# Reshaping an antibody interface on a BolA-like protein

The target is a BolA-like protein from Dikarya: MFRATGITKLQSSATRFLNAQTTTRRSYTQILSDLERQIHTKLMRSHLQPTSLEVSDISGGCGSMFAINIVSPEFKGLGMVKQHKLVNEVLKEEIKGWHGLQLSTKAE

The starting antibody Fv, numbered sequentially along each chain: VH: EVQLVESGGGLVKPGGSLRLSCAASGYTFDLVSAHWVRQAPGKGLEWIGYIGLFNDYTHYNEKFKTRFTISVDKAKNSAYLQMNSLRAEDTAVYYCTRVTLTTPALDYWGQGTLVTVSS VL: DIQMTQSPSSLSASVGDRVTITCRASEDIDGMLAWYQQKPGKVPKLLIYDASTLQTGVPSRFSGTGSGTDYTLTISSLQPEDVATYFCQQYKSRSYTFGQGTKLEIK

Every structure and outcome here is a computed prediction, and none was measured in a lab.

## The light-chain loops and target R45

The first candidate combined VL D30->Y and VL R94->N, and its predicted affinity was far lower. In CDR-L1, the backbone of D30 had hydrogen-bonded to target R45. In CDR-L3, R94 had bonded to the backbone of target L48 and Q49, rested against P73 and formed a salt bridge with E74. Asparagine lacks arginine's reach and charge, a plausible cost, but the candidate could not be placed reliably on the target.

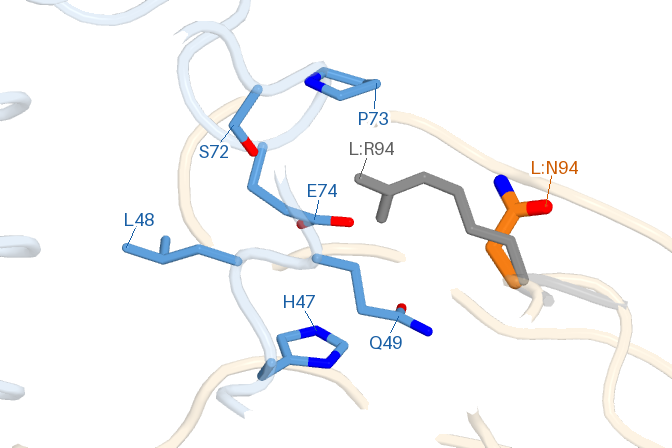
VL R94->N overlaid on the earlier pose near target L48, Q49, P73 and E74, with the old side chain gray, the new one orange and target residues blue. Here and below, any dashes link polar atoms that lie close in one sampled model; only those that persist from model to model count as bonds in the text.

With VH Y50->L and VL D30->L, the design was expected to be a much weaker binder. Y50, in CDR-H2, had leaned on target H47 and hydrogen-bonded to E74. Leucine cannot make that bond, and at VL 30 it also removed a negative charge near target R45. With no dependable pose, either loss could have mattered.

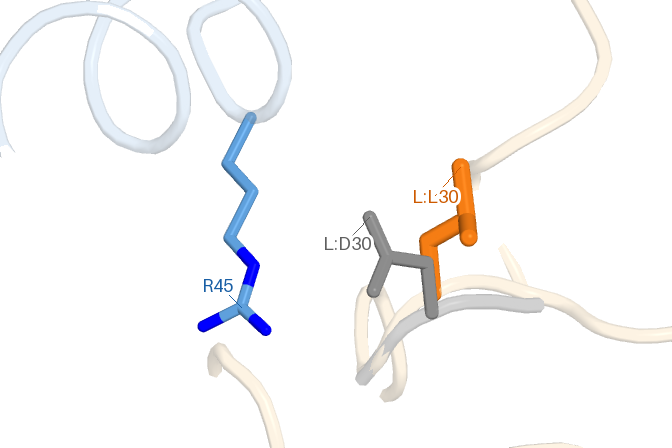
VL D30->L overlaid on the earlier pose beside target R45.

Pairing VH Y57->W with VL R94->F also gave a far poorer predicted binder. Tryptophan enlarged a CDR-H2 ring that had lain against target K76, while phenylalanine offered none of arginine's hydrogen-bond donors. The binding position again became uncertain, and the starting design remained the parent sequence.

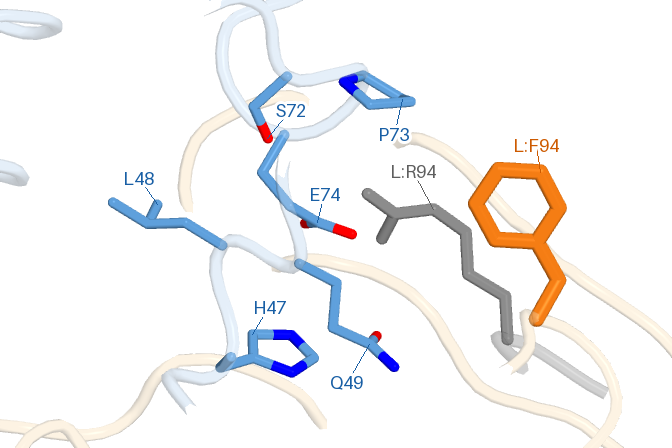
VL R94->F overlaid on the earlier pose near target L48, Q49, P73 and E74.

## CDR-H2 and the surface around target E74

VH G52->S with VH D107->A raised predicted affinity. Neither original residue had consistently touched the target, and A107 in CDR-H3 still did not. S52, however, placed a hydroxyl within hydrogen-bonding reach of target E74. Nearby, VH N55 gained contact with E74 and a bond to the backbone of target P73. This richer polar network is an appealing explanation, though the swaps were never separated. Both entered the parent sequence.

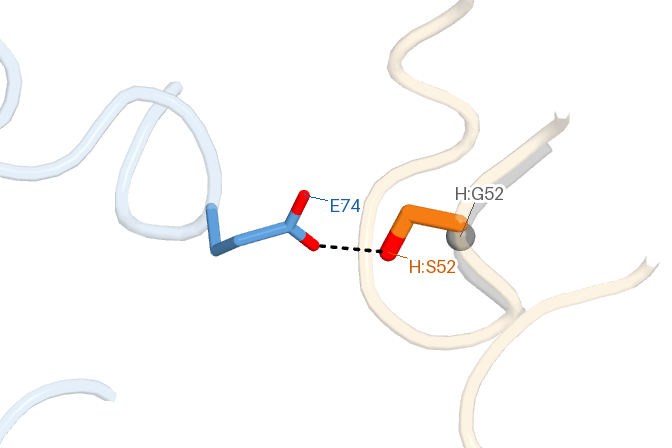
VH G52->S beside target E74.

The candidate carrying VH Y50->Q and VH N55->Q was expected to bind more weakly. Q50 only grazed target Q49 and E74, losing tyrosine's hydrogen bond. N55 had bonded to the backbone of target P73, E74 and K76, whereas Q55 kept only the contact with L78. Glutamine has the same amide, but its extra carbon probably put that group out of register.

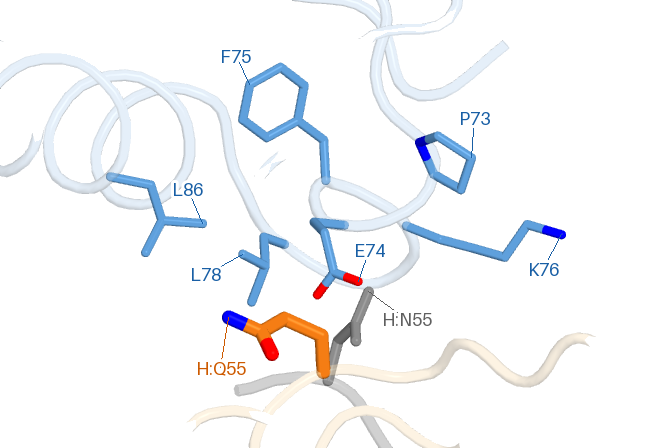
VH N55->Q near target P73, E74, K76 and L78.

## Light-chain contacts at target R45 and Q49

Predicted affinity fell sharply with VL D50->N and VL S93->V. D50 in CDR-L2 had only brushed target R45, as S93 in CDR-L3 had brushed Q49. Such light contacts do not explain why the pose became unreliable. Aspartate may have attracted the arginine from a distance, or branched valine may have disturbed its loop.

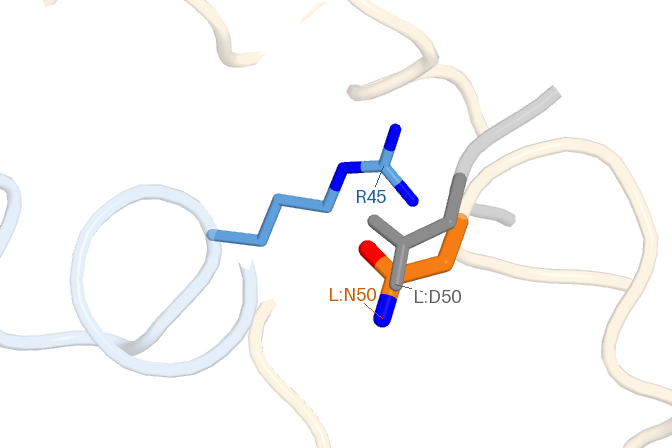
VL D50->N beside target R45.

VH N55->Q returned alongside VL D50->G, making a much poorer predicted binder. No trustworthy pose emerged. The pair changed the amide that had gripped the target's backbone around E74 and removed a negative charge near R45, so it may have loosened two parts of the site at once.

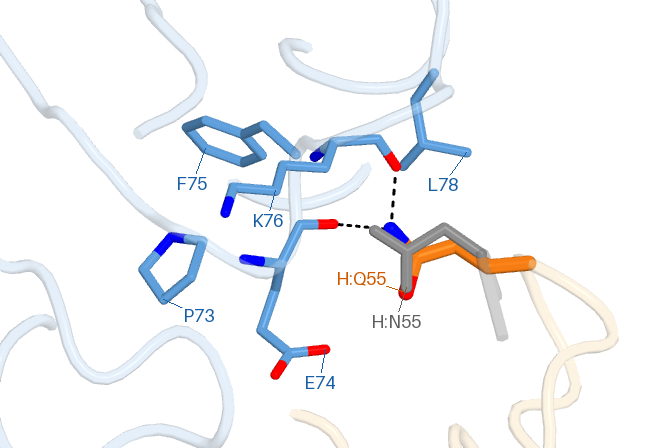
VH N55->Q near target P73, E74, K76 and L78.

## Nonpolar contacts around target H47, L86 and P73

VH F54->I together with VH T102->L made a better predicted binder. In CDR-H2, phenylalanine had touched target H47 and L86, and isoleucine kept only L86. In CDR-H3, threonine had made no lasting contact, while leucine lightly reached target R45, S46, H47 and V90. A smaller group at 54 and a greasier one at 102 may have let the loops settle more comfortably around H47. Both swaps were carried forward.

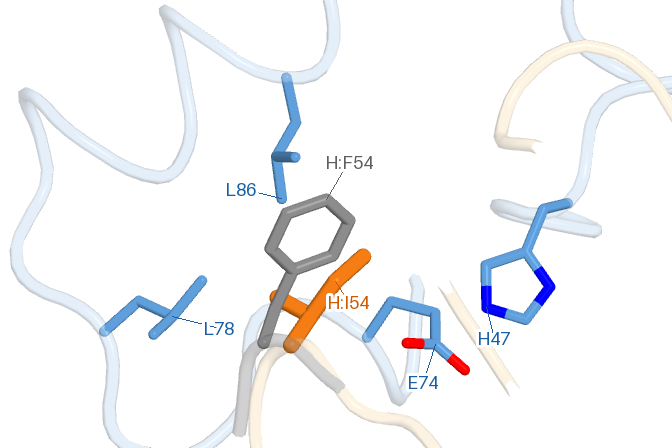
VH F54->I near target H47, E74, L78 and L86.

VH Y57->F and VL D30->E left predicted affinity about the same. The ring at VH 57 still rested on target P73, suggesting that its hydroxyl added little. E30 kept both the negative charge and the backbone bond to target R45. The parent sequence stayed as it was.

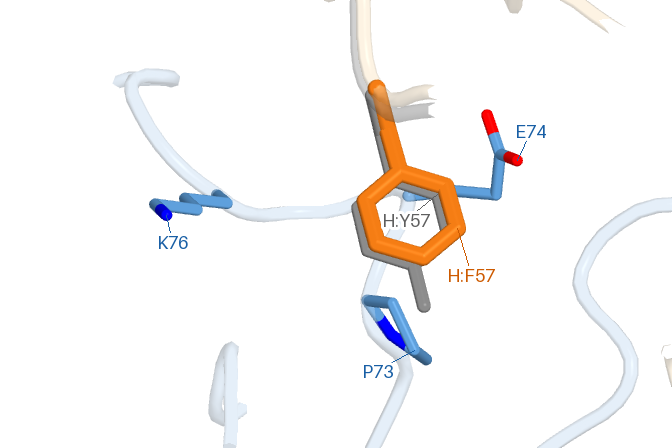
VH Y57->F near target P73, E74 and K76.

## CDR-L1 and CDR-L3 at the target's surface

Combining VL G31->D with VL Y96->G lowered predicted affinity. Where glycine had scarcely reached target R45, D31 formed a salt bridge with it. But Y96 had both pressed against target Q49 and hydrogen-bonded to it, and G96 did neither. Losing the tyrosine may have outweighed the new charge pair, since exposed salt bridges compete with water and often add little.

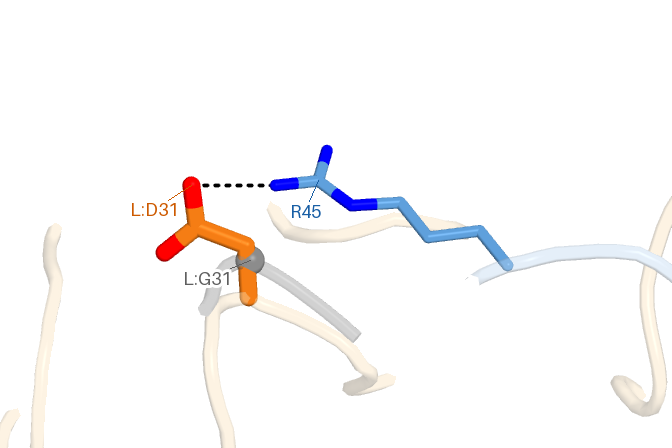
VL G31->D beside target R45.

## The heavy-chain loops around target H47 and E74

The candidate with VH I54->F and VH L101->P was expected to be a far weaker binder. F54 touched target L86, just as isoleucine had. In CDR-H3, L101 had spread across target H47, L48, E89 and V90. Proline retained backbone hydrogen bonding to H47 but gave up that packing. The lost contacts, the bulkier ring at 54 or their combination could have been responsible.

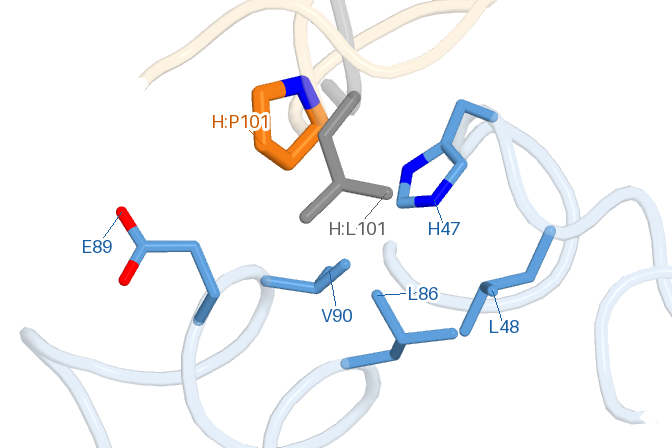
VH L101->P near target H47, L48, E89 and V90.

Predicted affinity was essentially unchanged by VH S52->N and VH Y57->R. Asparagine preserved the hydrogen bond to target E74, and arginine lay against K76 where tyrosine had met P73. VH S33 gained a bond to target H47, but VH N55 lost its bond to the P73 backbone, VH L101 lost its packing on H47, and VH D30 approached the like-charged target E89. Gains and losses apparently balanced, and neither swap was kept.

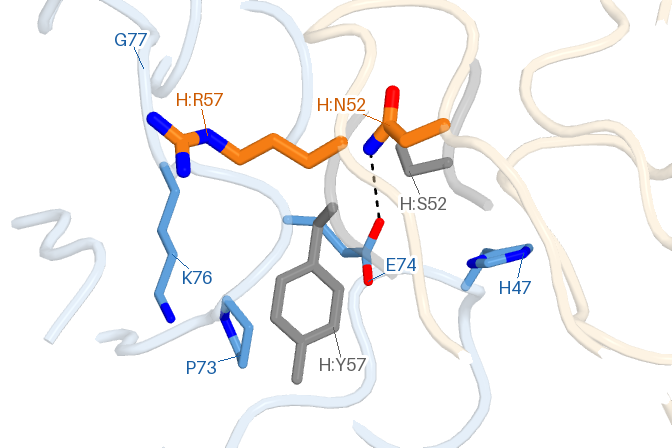
VH Y57->R and VH S52->N near target H47, P73, E74 and K76.

## Charges facing target R45

VL D30->E with VL S93->N gave a comparable predicted binder. Glutamate again maintained the backbone bond to target R45, and N93 skimmed Q49 as serine had. Both positions seemed to tolerate a slightly larger side chain of similar character.

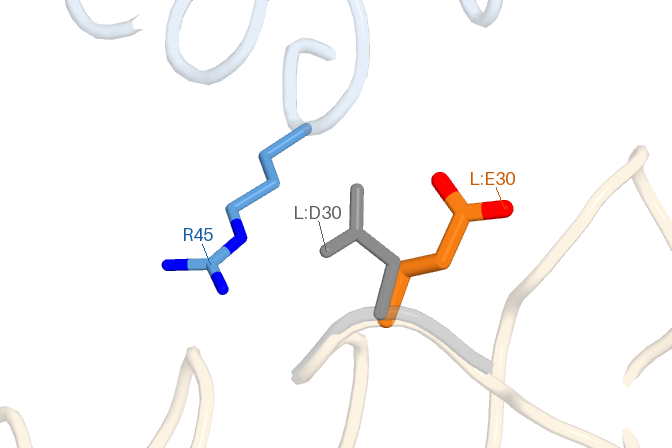
VL D30->E beside target R45.

For VL D30->N with VL D50->G, predicted affinity was much lower. In the parent sequence, D30 bonded to target R45 through its backbone, and D50 by now sat against the same arginine. The candidate lost both negative charges and had no convincing pose. Asparagine could in principle keep a backbone bond, so weaker attraction to R45 is a reasonable inference.

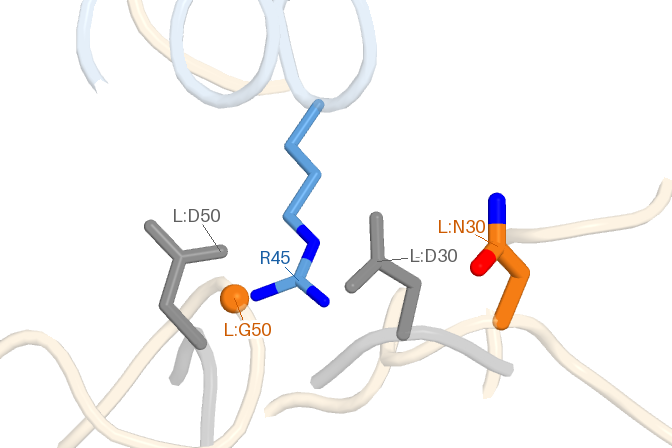
VL D50->G and VL D30->N beside target R45.

## The loops facing target L86, H47 and M44

VH I54->D and VH L102->T produced a far poorer predicted binder. Aspartate put a charge where isoleucine had met target L86, and burying a carboxylate against a nonpolar surface is costly. Threonine undid the leucine that had lightly touched target R45 through H47 and V90. The uncertain pose left their separate effects unresolved.

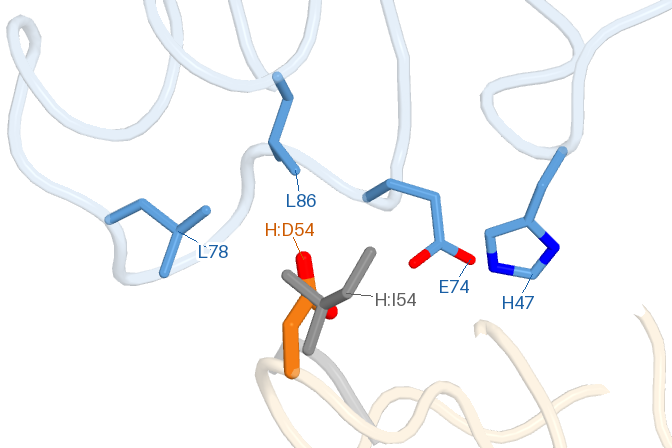
VH I54->D overlaid on the earlier pose near target H47, E74, L78 and L86.

With VH L101->P and VL K92->R, the design was expected to be a stronger binder. P101 packed only on target H47, giving up leucine's backbone bond and its contacts with L48, E89 and V90. In CDR-L3, R92 grazed target M44 where lysine had grazed Q49. These contacts do not explain the gain, though proline may have stiffened CDR-H3 usefully. Its earlier appearance, with F54 and K92, had gone the other way, suggesting that its effect depended on the accompanying residues. Both swaps were kept.

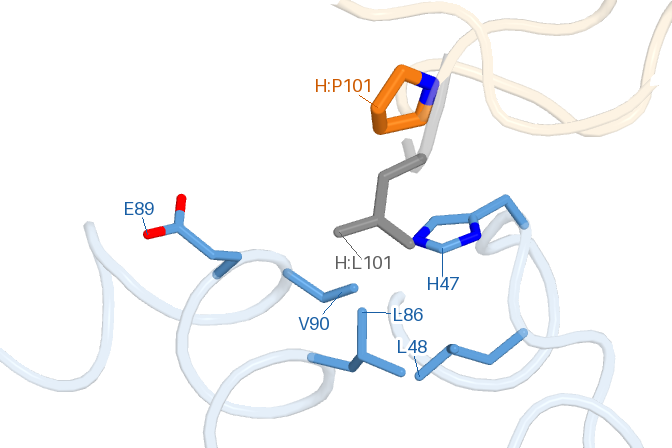
VH L101->P near target H47, L48, E89 and V90.

## What this target wants from a binder

That candidate was the best overall, with a confidently modelled interface and far higher predicted affinity than the start. It carried VH G52->S, F54->I, L101->P, T102->L and D107->A, plus VL K92->R.

Its sequence: VH: EVQLVESGGGLVKPGGSLRLSCAASGYTFDLVSAHWVRQAPGKGLEWIGYISLINDYTHYNEKFKTRFTISVDKAKNSAYLQMNSLRAEDTAVYYCTRVTPLTPALAYWGQGTLVTVSS VL: DIQMTQSPSSLSASVGDRVTITCRASEDIDGMLAWYQQKPGKVPKLLIYDASTLQTGVPSRFSGTGSGTDYTLTISSLQPEDVATYFCQQYRSRSYTFGQGTKLEIK

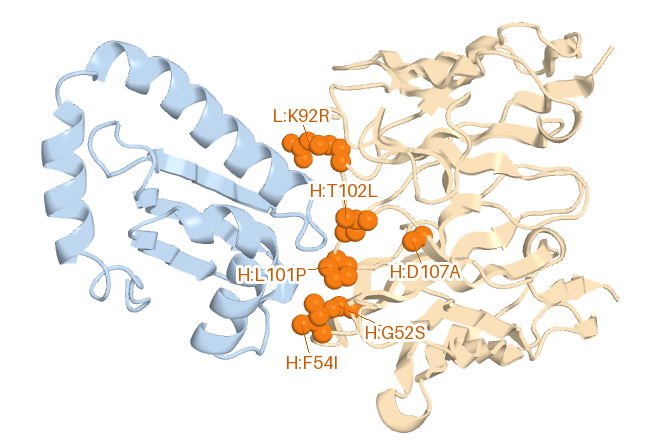
The final complex, with the target pale blue, the binder pale orange and side chains that differ from the start shown as orange spheres.

Around target E74, the predictions favor well-placed hydrogen-bond donors: tyrosine at VH 50, a small polar residue at VH 52, and asparagine at VH 55 to meet the target's backbone. VH 57 appeared more forgiving, accepting phenylalanine or arginine. Target L86 suited a compact nonpolar residue such as isoleucine at VH 54. Target H47 was covered by VH V32 and P101, with VH P104 lying across R45, S46 and Q49.

On the light chain, the predictions favor acidic residues at VL 30 and 50 near target R45, with VL M32 packed against it. They also favor arginine at VL 94 to reach the backbone of target L48 and Q49, and keeping the tyrosine at VL 96.

The changes to avoid are neutralizing those acids, replacing VH Y50 or VL R94, lengthening VH N55, stripping VL Y96, putting a charge against target L86, and pairing VH P101 with F54. Because every candidate carried two swaps, each of these preferences remains an inference from paired changes.